# A nanobody against a plasmid maintenance system killer protein

The target is a plasmid maintenance system killer protein from the Terrabacteria group, or possibly one domain of it. Every structure and every change in binding described here is computed, not measured. Residues are numbered sequentially along each chain, without an antibody numbering scheme.

Target sequence: MRFKDRDIEAFWLDSSRFIPRRVPPELRRSLFRKLQMLDAAEASGSLNDLRVPPSNRLERLSGDRAGCYSIRVNRQWRLCFLWTKHGIEGVELVDYH

Starting nanobody: QVQLQESGGGLVQAGGSLRLSCAASGRTDGTVYMGWFRQAPGTEREFVAAIRVALGFTYYADSVKGRFTISIDKAKNTVYLQMNSLKPEDTAVYYCAAARREGSSGGYRYWGQGTQVTVSS

Predicted starting complex, target first:
């Protein structure tokens, strides 16, 4: 998968050394697990795999992010991404308050 | 269990090239990522490059983009790092690493013993 956020890409590629400063330490494991779910869905070619667990709350976005999807990391943070014929693109960690 | 063996390190002048190899053996089915890390004396191990094995996506640290190329020969279970335009700051021990699909476990679980790369000015 390809990333919009360089800090999230670095975390994905080297989670033992790099932790995004904007991510609270208690969310590190959850964030990594959600990235693993995106990676697995890309490999299987099935966006609907992301409906499990239901807490992902997979949704298609509108407005400025029309055409993107999101899954929740927690009540505040989401991973947003494009589902394309070339795989998952534009992976971004977004603060939704 | 996955075993990783690096080769191809050595001494080279600045501006030169080297190609590192990493042969994987053992239970290589289910390996998702393979990559390269490096460590210079007195520093922490840092990410260099990775490849998503099945999909062929490649990833590079900013410090090596445009100079280093990661590739894989799936038939040989071997990953290569082509290092061009080498600089003295590329001097380090280079480690091959692998991540398997293991549920909620993160990071690279399998590591080679390393190969020394020395770039002289």
């Amino acid at each position: 998968m390809r990333f919009k956020d360089r800090d999230i890409e670095a975390f994905w590629l080297d989670s033992s050394r790099f932790i995004p400063r904007r991510v609270p330490p208690e969310l590190r494991r959850s964030l990594f697990r959600k990235l693993q779910m995106l990676d697995a869905a890309e490999a299987s070619g099935s966006l609907n795999d992301l409906r499990v667990p239901p807490s992902n709350r997979l949704e298609r976005l509108s407005g400025d992010r029309a055409g993107c999807y999101s899954i929740r990391v927690n009540r505040q943070w989401r991973l947003c991404f494009l589902w394309t014929k070339h795989g998952i693109e534009g992976v971004e960690l977004v603060d939704y308050h | 269990q996955v075993q990783l063996q690096e080769s191809g390190g050595g001494l080279v002048q600045a501006g030169g090239s080297l190609r590192l190899s990493c042969a994987a053996s053992g239970r290589t089915d289910g390996t998702v990522y393979m990559g390269w890390f490096r460590q210079a004396p007195g520093t922490e191990r840092e990410f260099v490059a990775a490849i998503r094995v099945a999909l062929g996506f490649t990833y590079y640290a900013d410090s090596v983009k445009g100079r280093f190329t990661i590739s894989i020969d799936k038939a040989k279970n071997t990953v290569y790092l082509q290092m061009n335009s080498l600089k003295p700051e590329d001097t380090a021990v280079y480690y091959c690493a692998a991540a398997r699909r293991e549920g909620s476990s993160g990071g690279y679980r399998y590591w080679g013993q390393g190969t020394q790369v020395t770039v002289s000015s």

The starting design meets the target with both its binding loops (CDRs) and its framework. From CDR1, Y33 packs against and hydrogen-bonds to target W12 and D39, both in helices. From CDR2, R52 forms a salt bridge with the same aspartate, L55 and F57 rest on target E42, and Y59 touches target L13 while hydrogen-bonding to the backbone of target M1. In the framework, F37 and F47 lie against target D14 and L13, and E44 and D62 pair with target R17 and R6, respectively.

Each mutant is made from the best design so far, the incumbent, and compared with it.

1. The CDR1 mutation Y33H is predicted to weaken binding. The tyrosine links target W12 and D39 through packing and hydrogen bonds, whereas the mutant has no reliable pose. Histidine is also aromatic and polar, but it is shorter and may be unable to reach both partners. The starting design remains the incumbent.

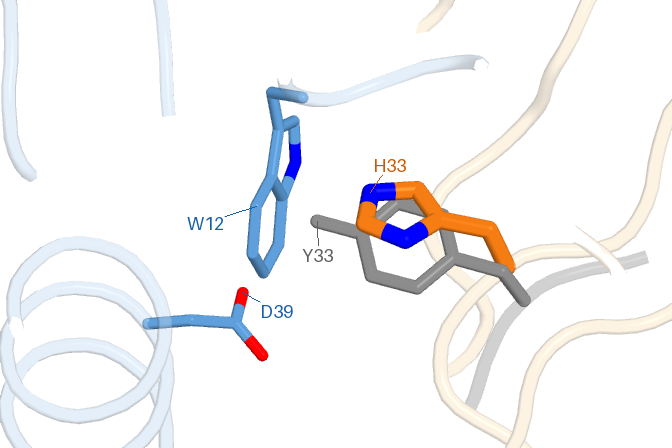
Y33H beside target W12 and D39, with the old side chain in gray, the new one in orange and target residues in blue. Only one of the repeated predictions is pictured each time, with dashes for its possible hydrogen bonds; the text goes by what most predictions agree on, which may be fewer bonds.

2. When Y59R is modeled in CDR2, the complex is destabilized. The tyrosine rests on target L13 and hydrogen-bonds to the backbone of target M1; with arginine, the binder cannot be placed with confidence. Arginine can donate hydrogen bonds, but its flexible, charged chain is probably a poor substitute for a ring against leucine. Y59 stays.

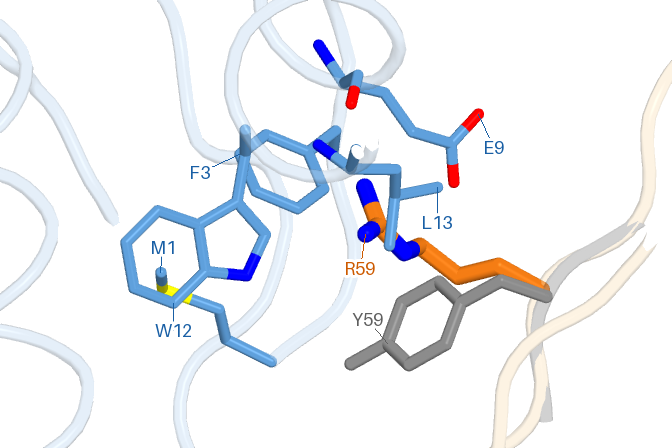
Y59R laid onto the earlier design's pose, with target M1, F3, E9, W12 and L13.

3. With R52N, also in CDR2, predicted binding moves downward. The arginine packs against target D39 and pairs with its negative charge. Asparagine is shorter and neutral, so it cannot form that salt bridge, a likely reason why the mutant finds no dependable pose. R52 is retained.

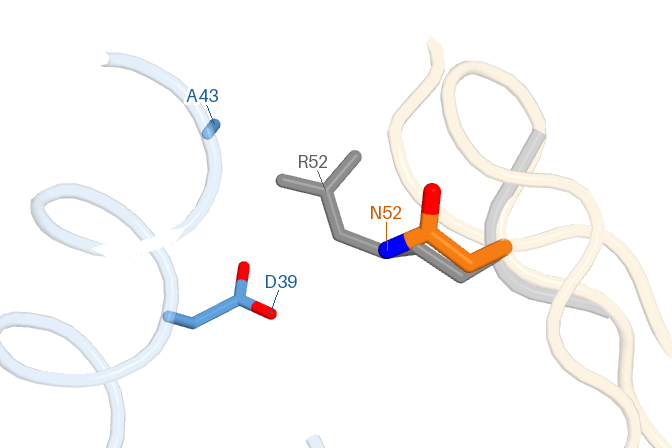
R52N laid onto the earlier design's pose, with target D39 and A43.

4. Owing to V32T in CDR1, the modeled complex strengthens greatly. The valine only grazes target D39, and the threonine has no persistent contact with the target. The gains appear elsewhere in the binder: F57 packs on target R2, while R101 of CDR3 packs on target W12 and hydrogen-bonds through its own backbone to target Q36. Exchanging a methyl for a hydroxyl may change how the loops settle, though the contacts do not show how. V32T becomes the incumbent, and the following mutants carry it.

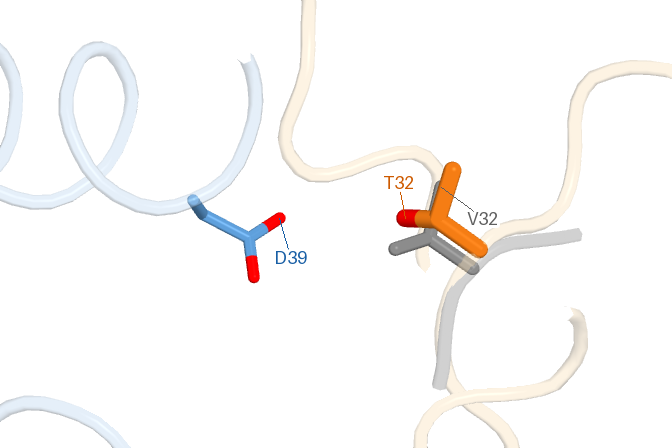
V32T shown with target D39.

5. In the computational screen, G107F in CDR3 is predicted to weaken binding. The glycine has no lasting target contact, and the new ring packs on target W12 and F32. However, binder R101 loses its packing and hydrogen bond with W12, and binder R52 no longer packs on target D39. The added aromatic contact seems to cost more than it supplies, so G107 stays.

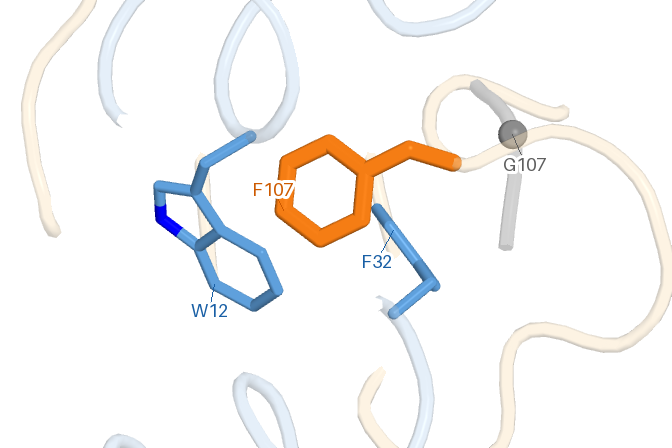
G107F shown with target W12 and F32.

6. The CDR1 mutation Y33R is predicted to weaken binding severely. The tyrosine's contacts with target W12 and D39 give way to an uncertain pose. Arginine could in principle pair with the aspartate, but it lacks the phenol ring, and it would add a positive charge where binder R52 already provides one. The incumbent stands.

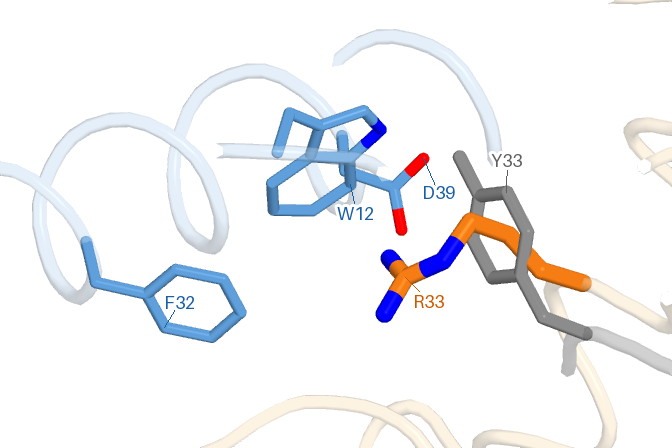
Y33R shown with target W12, F32 and D39.

7. When Y33F is modeled, the complex is strongly destabilized and no trustworthy pose emerges. Phenylalanine keeps the ring and removes only the hydroxyl, the group that lets a tyrosine side chain form hydrogen bonds. This suggests that packing on target W12 and D39 is not enough without the polar links to them. Y33 is kept.

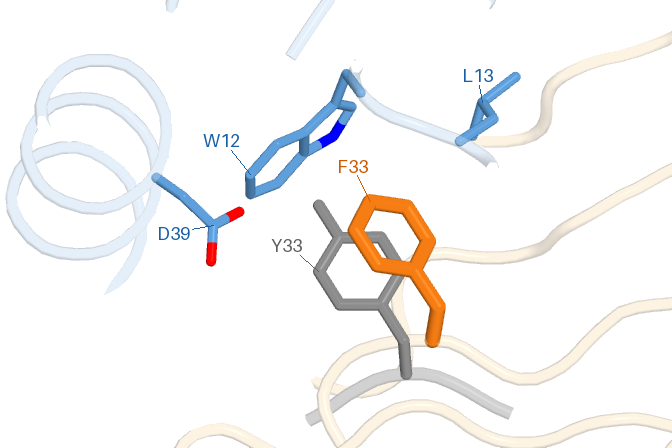
Y33F shown with target W12, L13 and D39.

8. With Y33H, now made alongside V32T, predicted binding falls steeply. Once more the binder has no secure placement, so no histidine contacts with target W12 or D39 can be assigned. Taken together, the three replacements at this position suggest a need for both the ring and a hydroxyl at its tip. The incumbent is unchanged.

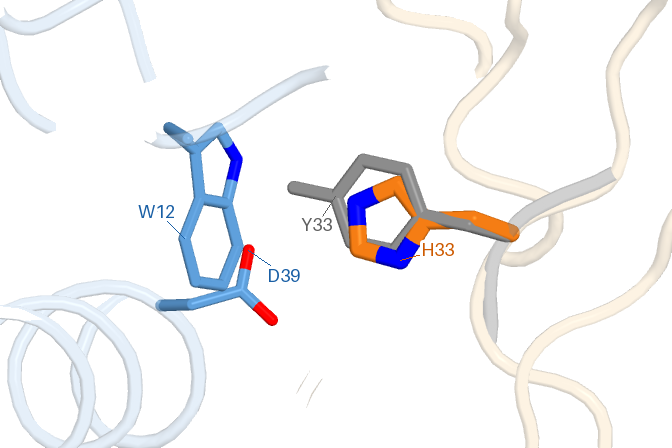
Y33H laid onto the earlier design's pose, with target W12 and D39.

9. Owing to A50L in CDR2, the modeled complex weakens markedly. The alanine just brushes target L13, and the leucine mutant yields no reliable pose. A light contact need not mean spare room: binder F47 and Y59 already lie against L13, and a larger side chain may crowd them. A50 remains.

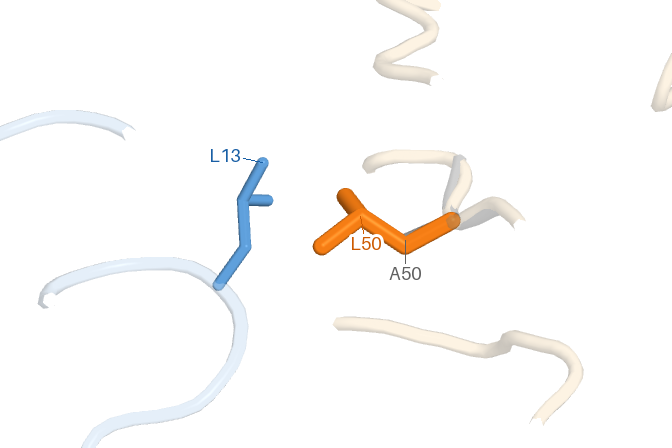
A50L laid onto the earlier design's pose, with target L13.

10. In the screen, R101L in CDR3 is predicted to weaken binding greatly. The incumbent's arginine packs on target W12 and hydrogen-bonds to its backbone, while its own backbone bonds to target Q36. Leucine offers a greasy surface but no side-chain donor or charge, which may be why the mutant cannot be placed reliably. R101 stays.

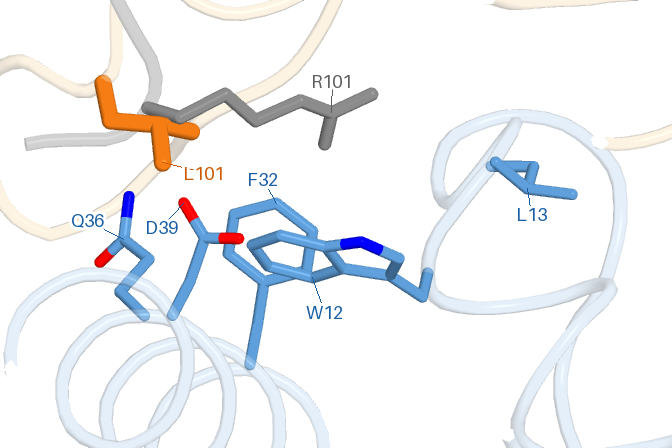
R101L shown with target W12, L13, F32, Q36 and D39.

11. The CDR3 mutation R101S is predicted to weaken binding sharply, and it leaves the pose unresolved. Serine can donate a hydrogen bond, but it is probably too short to reach the backbone of target W12 or cover its ring as arginine does. Polarity alone appears insufficient, and the incumbent holds.

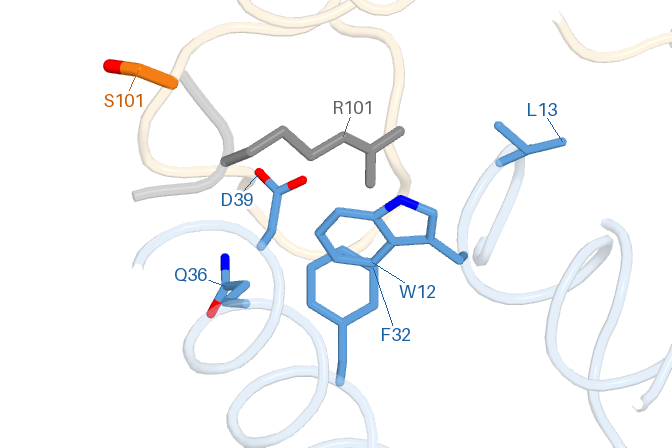
R101S shown with target W12, L13, F32, Q36 and D39.

12. When G103N is modeled in CDR3, the complex is destabilized. Asparagine preserves the hydrogen bond from the glycine's backbone to target Q36 and adds no contact. Two positions away, binder R101 loses both its packing and its hydrogen bond with target W12. Glycine allows backbone shapes that other residues resist, so replacing it may shift the loop. G103 is retained.

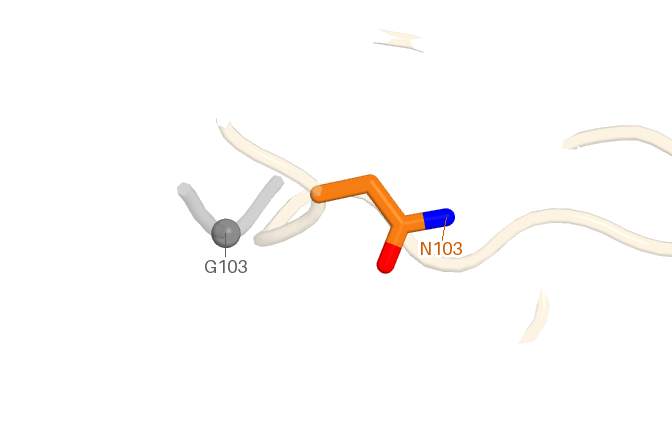
G103N with the old binder laid onto the new pose; no target residue is close enough to be drawn.

13. With Y59T in CDR2, predicted binding drops a long way, and the pose becomes uncertain. Threonine keeps a hydroxyl but holds it close to the main chain, with no ring to lay on target L13. As with arginine here, hydrogen-bonding ability seems not to replace the shape that lets tyrosine span target L13 and M1. Y59 stays.

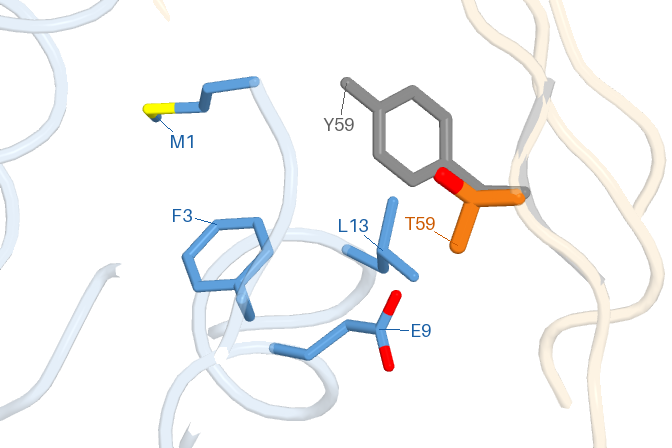
Y59T laid onto the earlier design's pose, with target M1, F3, E9 and L13.

14. Owing to G103H in CDR3, the modeled complex weakens. The backbone bond to target Q36 survives, and two hydrogen bonds appear: binder R52 to the backbone of target D39, and the backbone of binder G107 to target S15. Against these, binder F57 leaves target R2, and binder R101 again loses its hold on target W12. That loss is common to both G103 mutants and may explain their results. The glycine is kept.

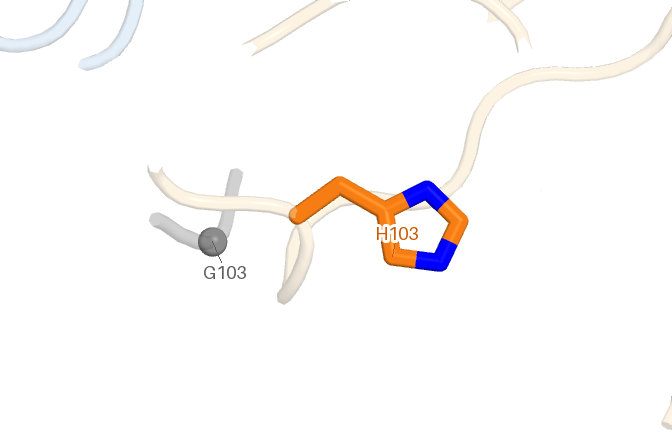
G103H with the old binder laid onto the new pose; no target residue is close enough to be drawn.

15. In the screen, Y108M in CDR3 is predicted to weaken binding substantially. The tyrosine makes only glancing contact with target L13, yet the methionine mutant has no dependable pose. So light a contact does not explain so large an effect; the ring may help support the loop. Y108 remains.

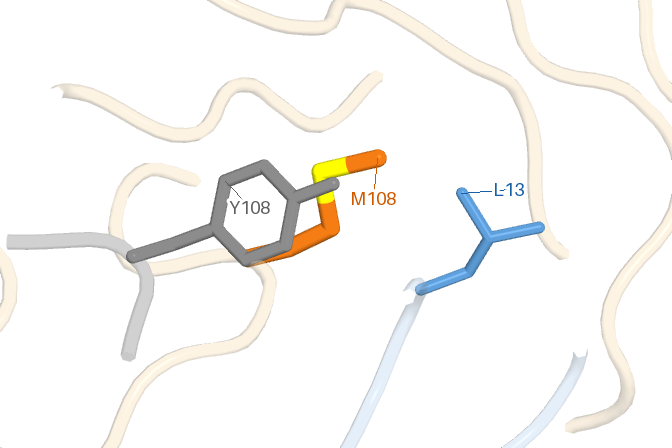
Y108M shown with target L13.

16. The CDR3 mutation R101F is predicted to weaken binding severely. A phenyl ring might stack on target W12, but it cannot reproduce the arginine's hydrogen bond to that residue's backbone, and no convincing pose is found. As with leucine, a nonpolar surface appears inadequate. The incumbent stands.

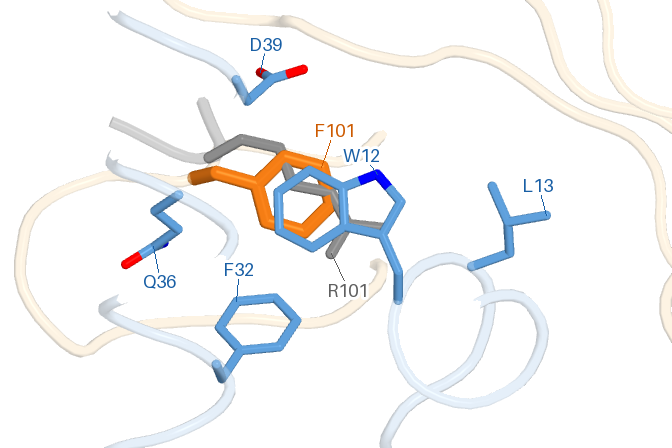
R101F shown with target W12, L13, F32, Q36 and D39.

17. When R101Y is modeled, the complex is greatly destabilized and its pose is again uncertain. Tyrosine offers both a packing surface and a donor, but it is rigid and uncharged. The arginine's approach to target W12 probably depends on a flexible chain, a positive tip, or both. R101 stays.

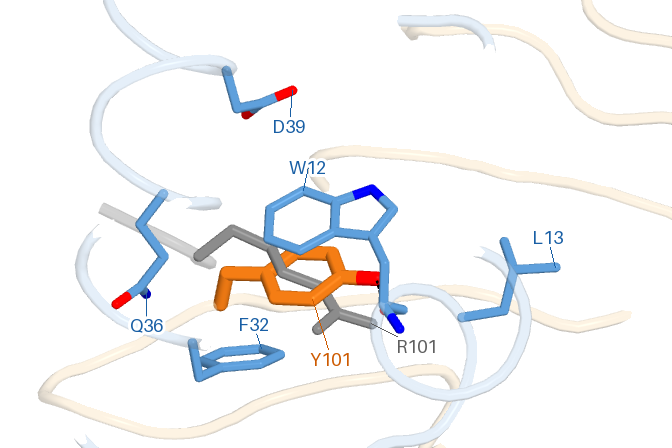
R101Y shown with target W12, L13, F32, Q36 and D39.

18. With R101K, predicted binding declines. Lysine keeps the packing on target W12, the hydrogen bond to its backbone and the main-chain bond to target Q36. It fares better than the uncharged replacements, which supports a preference for a long, positive side chain. The contacts do not explain the remaining gap, though arginine's flat guanidinium group may fit better. V32T remains the incumbent.

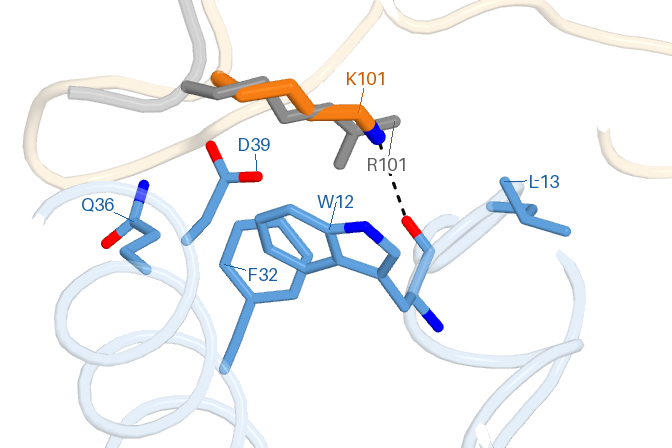
R101K shown with target W12, L13, F32, Q36 and D39.

19. Owing to A99R in CDR3, the modeled complex strengthens. The alanine has no persistent target contact, whereas the arginine hydrogen-bonds to the backbone of target W12 and packs on target F32. Binder R101 gives up its contacts with target W12 and Q36. One arginine thus takes over the backbone bond from another, perhaps at a better angle and with the added benefit of F32. A99R is carried forward.

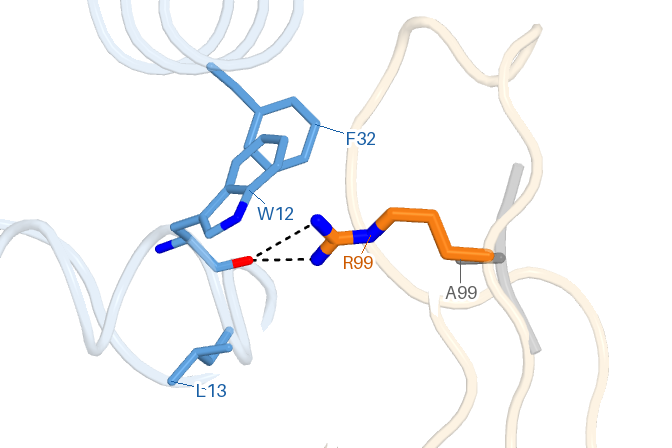
A99R shown with target W12, L13 and F32.

The best design overall is V32T/A99R, predicted to bind far better than the starting nanobody, with an interface modeled at moderate confidence. In this model, binder R45 also forms a salt bridge with target D14 and a hydrogen bond to target S16, and binder Y108 bonds to the backbone of target L13. Binder K65 lies near target R6, a potentially unfavorable meeting of like charges.

Final nanobody: QVQLQESGGGLVQAGGSLRLSCAASGRTDGTTYMGWFRQAPGTEREFVAAIRVALGFTYYADSVKGRFTISIDKAKNTVYLQMNSLKPEDTAVYYCAARRREGSSGGYRYWGQGTQVTVSS

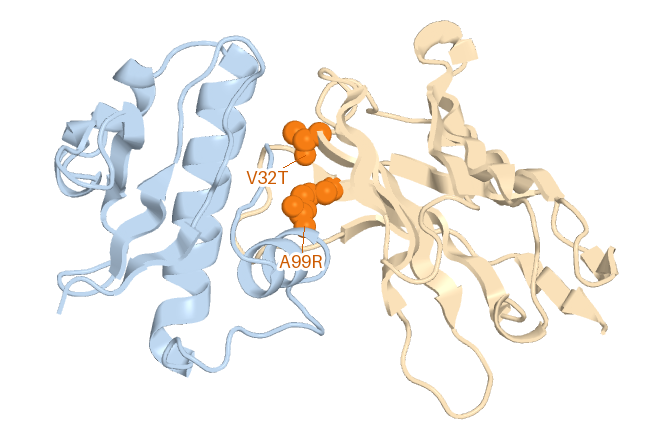
The whole final complex, with the target in pale blue, the binder in pale orange and the side chains that differ from the start as orange spheres.

## What the target wants from a binder

The predictions favor an interface centered on target W12, L13 and D39. In the binder, they favor tyrosine at 33 to link W12 and D39, arginine at 52 to pair with D39, and tyrosine at 59 to span L13 and the backbone of target M1. They also favor a CDR3 arginine that reaches the backbone of W12. Position 99 supplies it in the best design while also packing on target F32; without R99, position 101 does so and prefers arginine to every alternative tried. Whether R101 still matters alongside R99 is untested.

Around this core, the models prefer threonine to valine at binder position 32, a small alanine at 50, glycine at 103 and 107, and tyrosine at 108. The framework salt bridges to target R6, D14 and R17, and the packing by binder F37, F47, L55 and F57, are present in the best design but are not tested by mutation.

The predictions argue against removing the hydroxyl of binder Y33 or the charge of R52, replacing the ring of Y59, or adding bulk at 50, 103 or 107. A new contact is no guarantee of better predicted binding, particularly when it leaves the backbone of target W12 without its arginine partner.